# Mutating a minibinder against a sigma-70 region 2 protein

A glutamate stands out at this binding site, a negative charge set on a helix beside a greasy leucine and methionine. It belongs to the target, an RNA polymerase sigma-70 region 2 domain-containing protein from a Verrucomicrobiales bacterium. All structures and outcomes here are computed predictions, untested by experiment.

Target sequence: MPQADSSNDQERFTRLLLESEPVILRSILVSIPHRADAREILQETAVALWRQFDTYDSNRPFLNWAMGYARIETRRFLARESRRAQLSRKAIEALEQEMQGTQAFDSGLEAHLATCLGKLNEKPRRLVQGYYHEGHSPKVLSQRENRSVEAIYKTIQRARRDLQACIERQLNSELA

Starting binder, 64 residues: MLTFKEYKDIILAFAEQAYRNAGLTEDEIQEQLGVAREMLKGIDEESAKQIAKIVLPYLLINPN

Co-folded model of the target and the binder:
């Protein structure tokens, strides 16, 4: 086997892993919200990914491929851990399926979200972005907009429903 | 900035949506949300914020 190929694979793997690792870790945390345990699962995932890197199809997003191994390692961890409250297997599978956001991480859904955000009037859009993306509390938004906290929350909830409907129309249009 | 509680609420809303989309029964959903709340007692605020940011797009896109 060529020695240059092996050395190049190590450098390429390290770059791909470092770029993906924060997202992988945070995805594990959704199922296992204990940082030490999630880091252990990430470490096992990284070992498994390296051992299987020769099988990685570079036409497939690395994060999507890596998340498959993270799911396996999460299940292995849960099989040996019995001392803490745990989600059931069915619940973990539900979370994983919801975040099989290979599609949501795929630029197609992000592009639809960006389009639909642009269709909101400026005020509802600003509130949604402030609340969800910037992490501003309804109290902070209330002060900035000079509106009650309840009014802010209701506007955000209406805008969320409008975004969901808009995204569904975009996806249905593509399927038709 | 959202409060620590509000970050946890986003995470729990995502979990509930995921459970419903996967077809868990209402009894299973309430049981698993109880487990999730217990697990989130041990989380630090920065981790809750980071998880909330990751799940937010799915919460907005995958309606029940």
């Amino acid at each position: 086997m060529p020695q240059a190929d092996s050395s190049n694979d190590q450098e390429r793997f390290t770059r791909l892993l470092l770029e993906s690792e924060p997202v992988i870790l945070r995805s594990i945390l959704v199922s296992i919200p204990h940082r030490a345990d999630a880091r252990e699962i990430l470490q096992e995932t990284a070992v498994a990914l390296w051992r299987q890197f020769d099988t990685y199809d570079s036409n497939r997003p690395f994060l999507n491929w890596a998340m498959g191994y993270a799911r396996i390692e999460t299940r292995r961890f849960l099989a040996r851990e019995s001392r803490r409250a745990q989600l059931s297997r069915k619940a973990i599978e539900a979370l994983e399926q919801e975040m099989q956001g290979t599609q949501a991480f795929d630029s197609g859904l992000e592009a639809h979200l960006a389009t639909c955000l642009g269709k909101l009037n400026e005020k509802p859009r600003r509130l949604v972005q402030g609340y969800y993306h910037e992490g501003h509390s309804p109290k902070v938004l209330s002060q900035r907009e000079n509106r009650s906290v309840e009014a802010i929350y209701k506007t955000i909830q209406r805008a969320r429903r409008d975004l969901q409907a808009c995204i569904e129309r975009q996806l249905n249009s593509e399927l038709a | 900035m959202l409060t620590f509680k509000e970050y946890k609420d986003i995470i729990l809303a995502f979990a509930e949506q995921a459970y419903r989309n996967a077809g868990l029964t209402e009894d299973e959903i309430q049981e698993q949300l109880g487990v999730a709340r217990e697990m989130l007692k041990g989380i630090d605020e920065e981790s809750a914020k980071q998880i909330a940011k990751i799940v937010l797009p799915y919460l907005l896109i995958n309606p029940n």

Each step makes one mutation in the template, the best binder so far, and is judged against it.

## Step 1: A36F

Which direction does predicted binding move with A36F, in the binder's second helix?

Result: Upward. The alanine only grazes target L87, whereas phenylalanine rests against both L87 and L95. The ring probably fills spare room between these leucines. Binder Y19 also gains contact with target A94, and binder I43 with target H34. A36F joins the template.

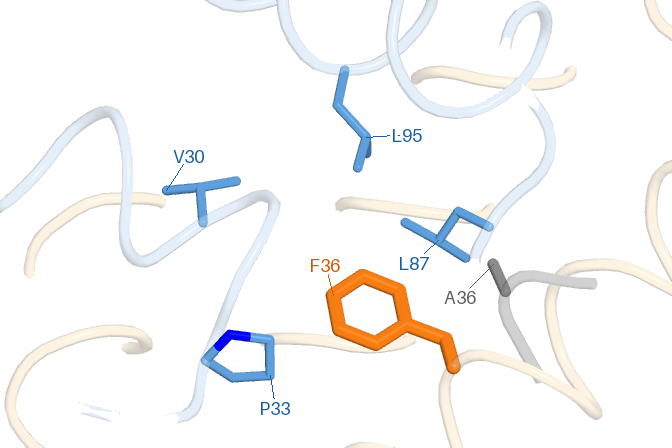
A36F with target V30, P33, L87 and L95; close-ups show the old side chain in gray, the new in orange and target residues in blue. Dashes in these pictures mark polar contacts in a single prediction; a bond that most other predictions lack is treated as absent in the text.

## Step 2: L24F

Is L24F, in the loop after the binder's first helix, favourable or unfavourable for predicted binding?

Result: Unfavourable. Leucine leans on target K90, and phenylalanine extends to A91 and A94 as well. However, binder Q32 stops packing against target S88, and binder I43 leaves target H34. The extra reach may come at its neighbours' expense. L24 stays.

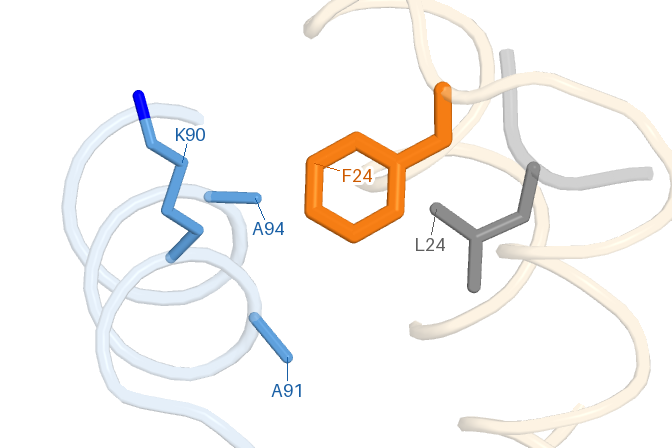
L24F with target K90, A91 and A94.

## Step 3: Q32E

Does Q32E, in the second helix, affect how the binder is predicted to bind?

Result: It seems to: binding weakens. Glutamine hydrogen-bonds to the backbone of target S88 and lies against S88 and A91. Glutamate keeps the backbone bond and the A91 contact and adds a hydrogen bond to S88, but loses the packing there. Binder V55 also parts from target V30. Partly burying a charge may cost more than the new bond repays.

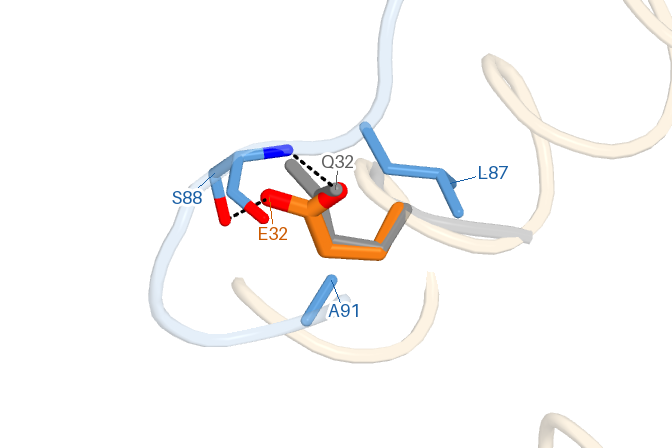
Q32E with target L87, S88 and A91, the old binder laid onto the new pose.

## Step 4: Y19R

If the Y19R variant were made, would it be expected to lose grip on the target?

Result: Yes, its predicted grip loosens sharply. Tyrosine, in the binder's first helix, covers target A91, A94 and L95. With arginine the binder cannot be placed reliably, so its contacts are unknown. That nonpolar patch presumably offers a positive charge no partner.

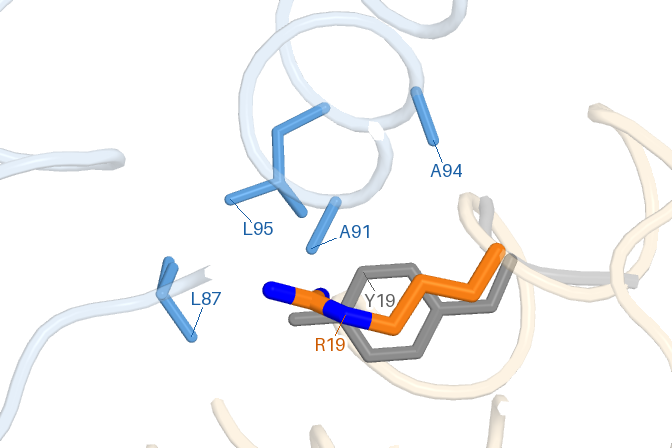
Y19R with target L87, A91, A94 and L95, the variant laid onto the earlier design's pose.

## Step 5: L56H

What consequence does L56H, in the third helix, have for predicted binding?

Result: Binding becomes weaker. Leucine sits against target Y132, while the more polar histidine finds no lasting contact, and the binder shifts. New contacts appear, including binder Y58 with target L113, but hydrogen bonds from binder Q17 to target E98 and binder M39 to target H34 disappear. The leucine may help seat this helix.

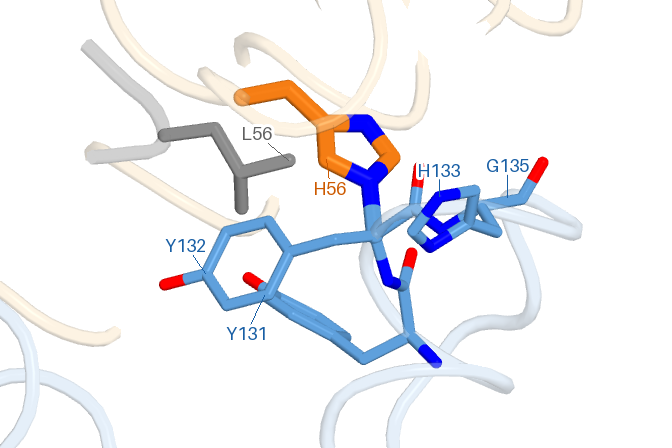
L56H with target Y131, Y132, H133 and G135.

## Step 6: I43L

Which way does predicted binding move with I43L, in the loop after the second helix?

Result: Downward. Isoleucine touches target P33 and H34, while leucine reaches only P33. Binder M39 also loses its backbone hydrogen bond with target H34, and binder I51 its contact with P33. The side chains are isomers, so the position of the branch probably matters against this target loop.

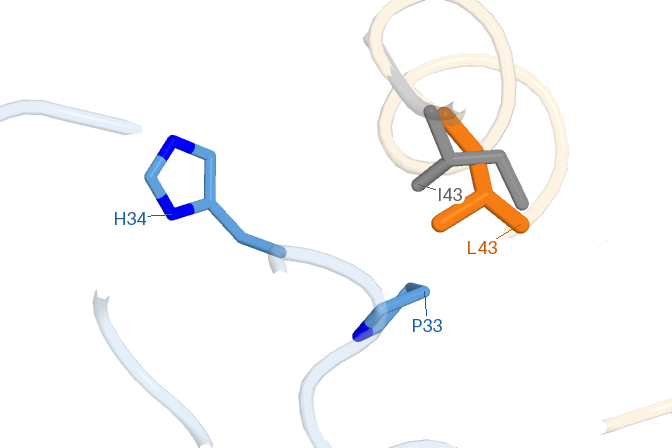
I43L with target P33 and H34, the old binder laid onto the new pose.

## Step 7: N21Y

Would N21Y, in the first helix, be favourable or unfavourable for modelled binding?

Result: Strongly unfavourable. Asparagine hydrogen-bonds to target E98, and the tyrosine variant has no dependable bound arrangement. Tyrosine can donate a hydrogen bond too, but its rigid ring may hold the hydroxyl in the wrong place.

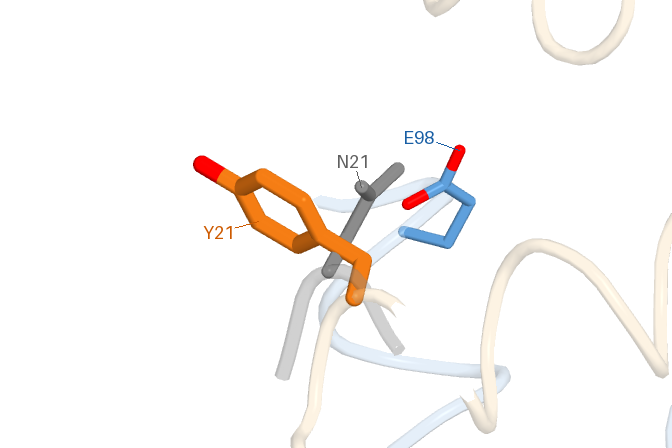
N21Y with target E98.

## Step 8: Y19F

Does Y19F, in the first helix, alter predicted binding?

Result: It seems to: binding improves. Both rings cover target A91, A94 and L95, so the contacts alone do not explain the gain. Removing the hydroxyl plausibly spares a polar group an unrewarding place on a nonpolar patch, which also fits the arginine outcome. Y19F joins A36F in the template.

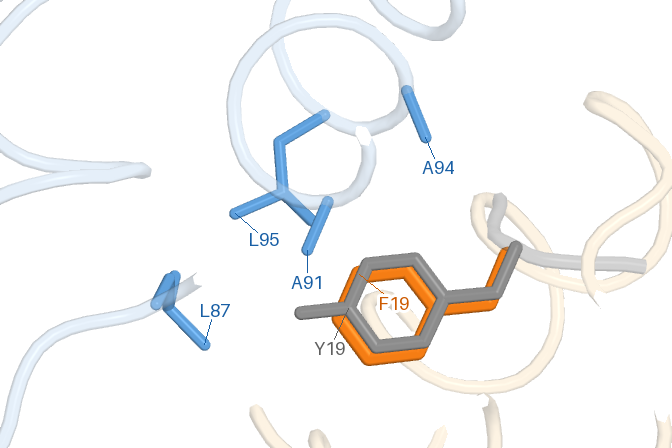
Y19F with target L87, A91, A94 and L95.

## Step 9: L24F

If L24F were made in the template that now carries F19, would its predicted grip loosen?

Result: No, it stays about the same. The loop residue again extends from target K90 to A91 and A94, and binder Q32 again loses its packing against target S88. This time binder M39 gains target Q86, and no loss appears at binder I43, which may account for the milder outcome. The ring helps in neither background, and L24 stays.

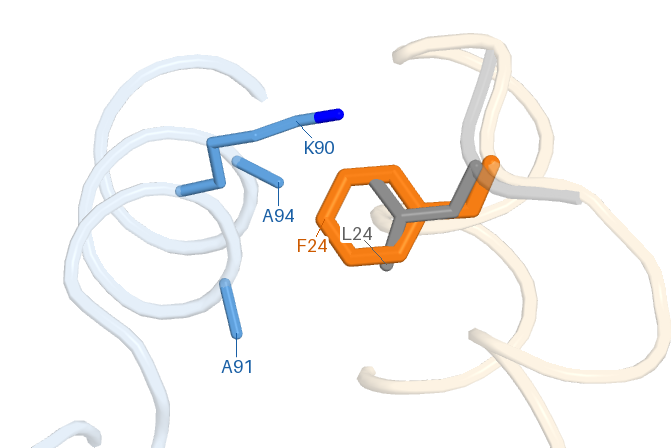
L24F with target K90, A91 and A94, the old binder laid onto the new pose.

## Step 10: Y58I

What does Y58I, in the third helix, do to predicted binding?

Result: Binding becomes weaker. Both side chains touch target M99, and binder Q50 even gains contact with target R26, so the contacts leave the decline unexplained. A flat ring may simply suit methionine better than a short, branched side chain does.

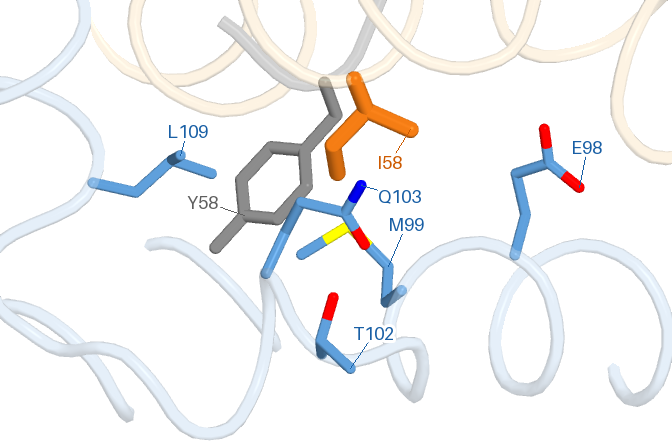
Y58I with target E98, M99, T102, Q103 and L109.

## Step 11: Q32G

Which direction does modelled binding take with Q32G, in the second helix?

Result: Steeply downward. Glycine gives up the hydrogen bond to the backbone of target S88 and the packing against S88 and A91, and merely brushes L87. Renewed contact between binder F36 and target L95 does not compensate. Glycine may also destabilise the helix.

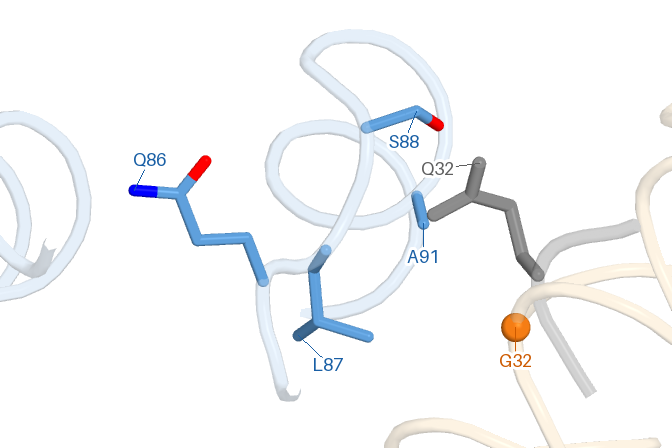
Q32G with target Q86, L87, S88 and A91.

## Step 12: A18I

Is A18I, in the first helix, predicted to be favourable or unfavourable?

Result: Strongly unfavourable. Alanine nestles against target L95 and E98, and isoleucine adds A94. Around it, binder F14 loses target M99, binder F19 loses target A94, and binder Q17 loses its hydrogen bond to target E98. The larger side chain probably wedges the helices apart.

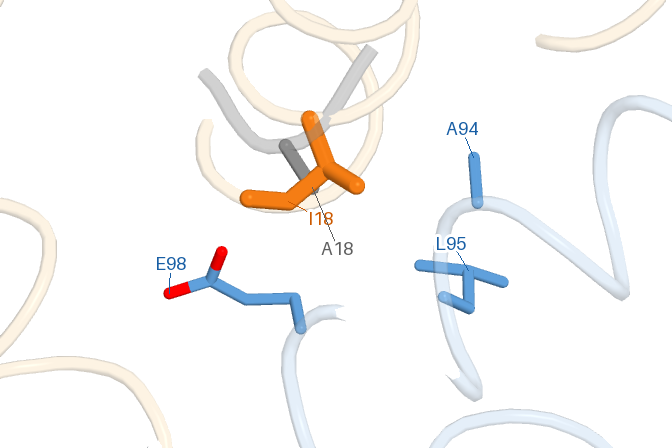
A18I with target A94, L95 and E98.

## Step 13: G42V

Does G42V, at the end of the second helix, affect predicted binding?

Result: It seems to: binding weakens greatly. Glycine and valine both only skim target H34, yet the binder changes position. These contacts give no explanation. Glycine may allow a backbone turn that branched valine resists.

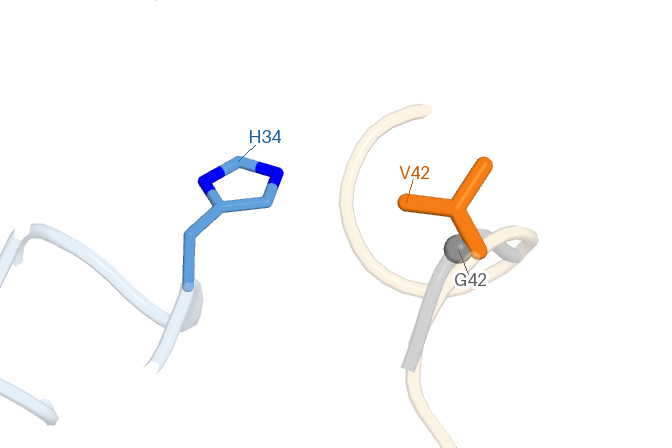
G42V with target H34, the old binder laid onto the new pose.

## Step 14: Q32Y

Would a Q32Y variant, changed in the second helix, be expected to lose grip?

Result: Yes, its predicted grip loosens considerably. Tyrosine still lies against target S88 and A91 and hydrogen-bonds to S88, but glutamine's bond to the S88 backbone is gone. Bulk and a different hydrogen bond appear to be poor substitutes for it.

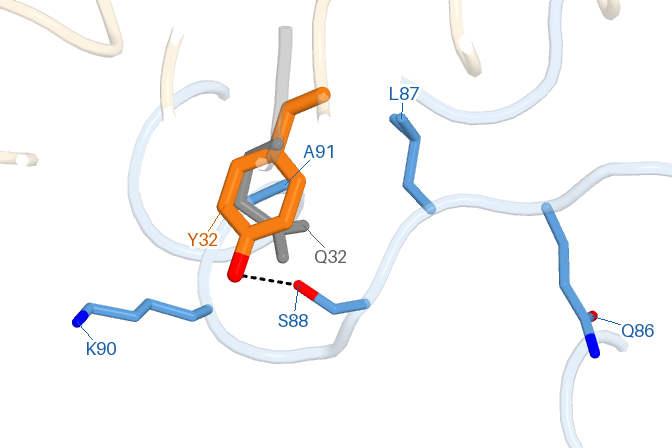
Q32Y with target Q86, L87, S88, K90 and A91.

## Step 15: Q32P

What consequence does Q32P, in the same helix, have for computed binding?

Result: Binding becomes much weaker. Proline loses the bond to the backbone of target S88, makes only glancing contact with L87 and A91, and may distort the helix. Gains by binder F36, M39 and Q50 do not make up for it. Glutamate, the only replacement to keep that backbone bond, suffers least, which suggests the bond is central here.

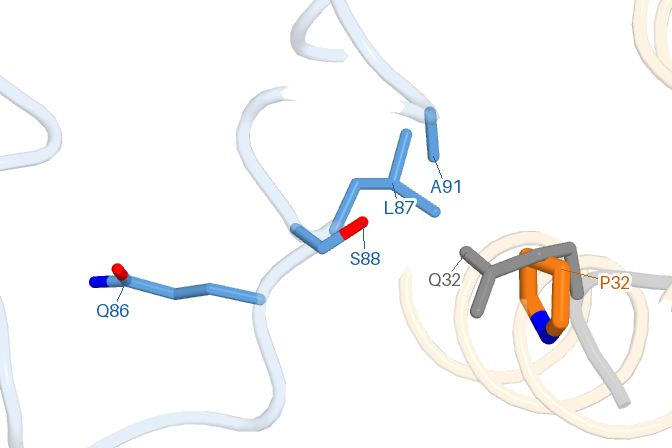
Q32P with target Q86, L87, S88 and A91.

## Step 16: N21R

Which way does predicted binding move with N21R, in the first helix?

Result: Upward. Asparagine's hydrogen bond to target E98 becomes a salt bridge. Unlike tyrosine, arginine is flexible and positively charged, which likely lets it find and complement the carboxylate. N21R joins the template.

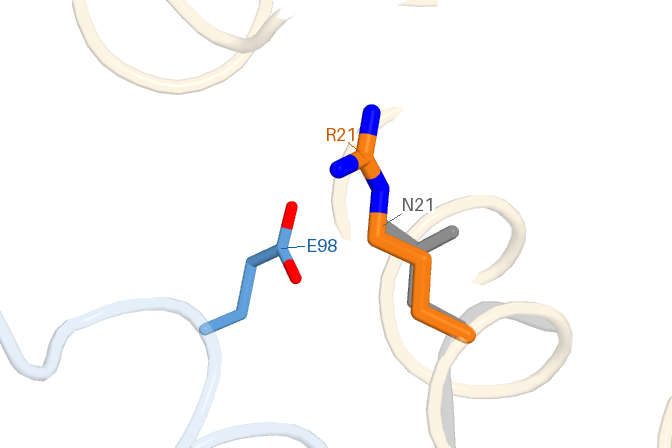
N21R with target E98, the old binder laid onto the new pose.

## The design with Y19F, N21R and A36F

The best design carries these three mutations. It is predicted to bind far better than the starting binder, and its interface is modelled with confidence.

Final sequence: MLTFKEYKDIILAFAEQAFRRAGLTEDEIQEQLGVFREMLKGIDEESAKQIAKIVLPYLLINPN

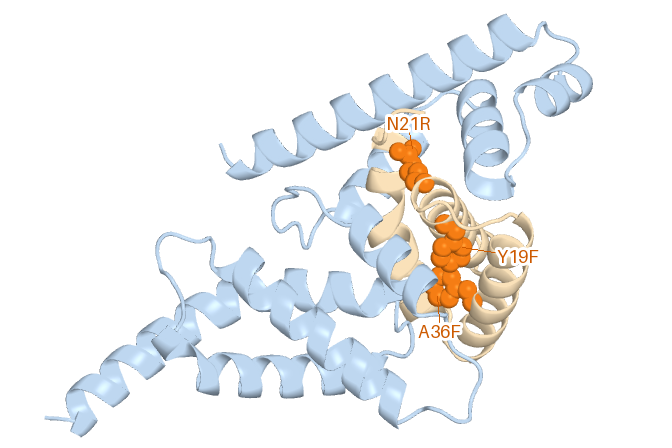
The whole final complex, with the target in pale blue, the binder in pale orange and side chains that differ from the start as orange spheres.

## What this target wants

The predictions favour nonpolar rings over the target's greasy surface. Binder F19 covers target A91, A94 and L95, while binder F36 settles against target P33 and L87 in the final model. Binder Y58 meets target M99, as does the unmutated F14. Shape appears to matter elsewhere too, with a small alanine preferred at binder position 18, isoleucine at 43 against target P33 and H34, and leucine at 56, which ends up beside target L113.

The favoured polar residues have specific partners. Binder R21 pairs with target E98, which also accepts a hydrogen bond from binder Q17, and neutral binder Q32 bonds to the backbone of target S88. The salt bridge from binder E28 to target K90 is present at both start and finish, though no step tests it.

In the binder, the predictions argue against arginine at 19, histidine at 56, extra bulk at 18 or 42, a ring at 21 or 24, and every tested replacement of Q32. A mutation that touches more of the target is not favoured when its neighbours lose their own hold.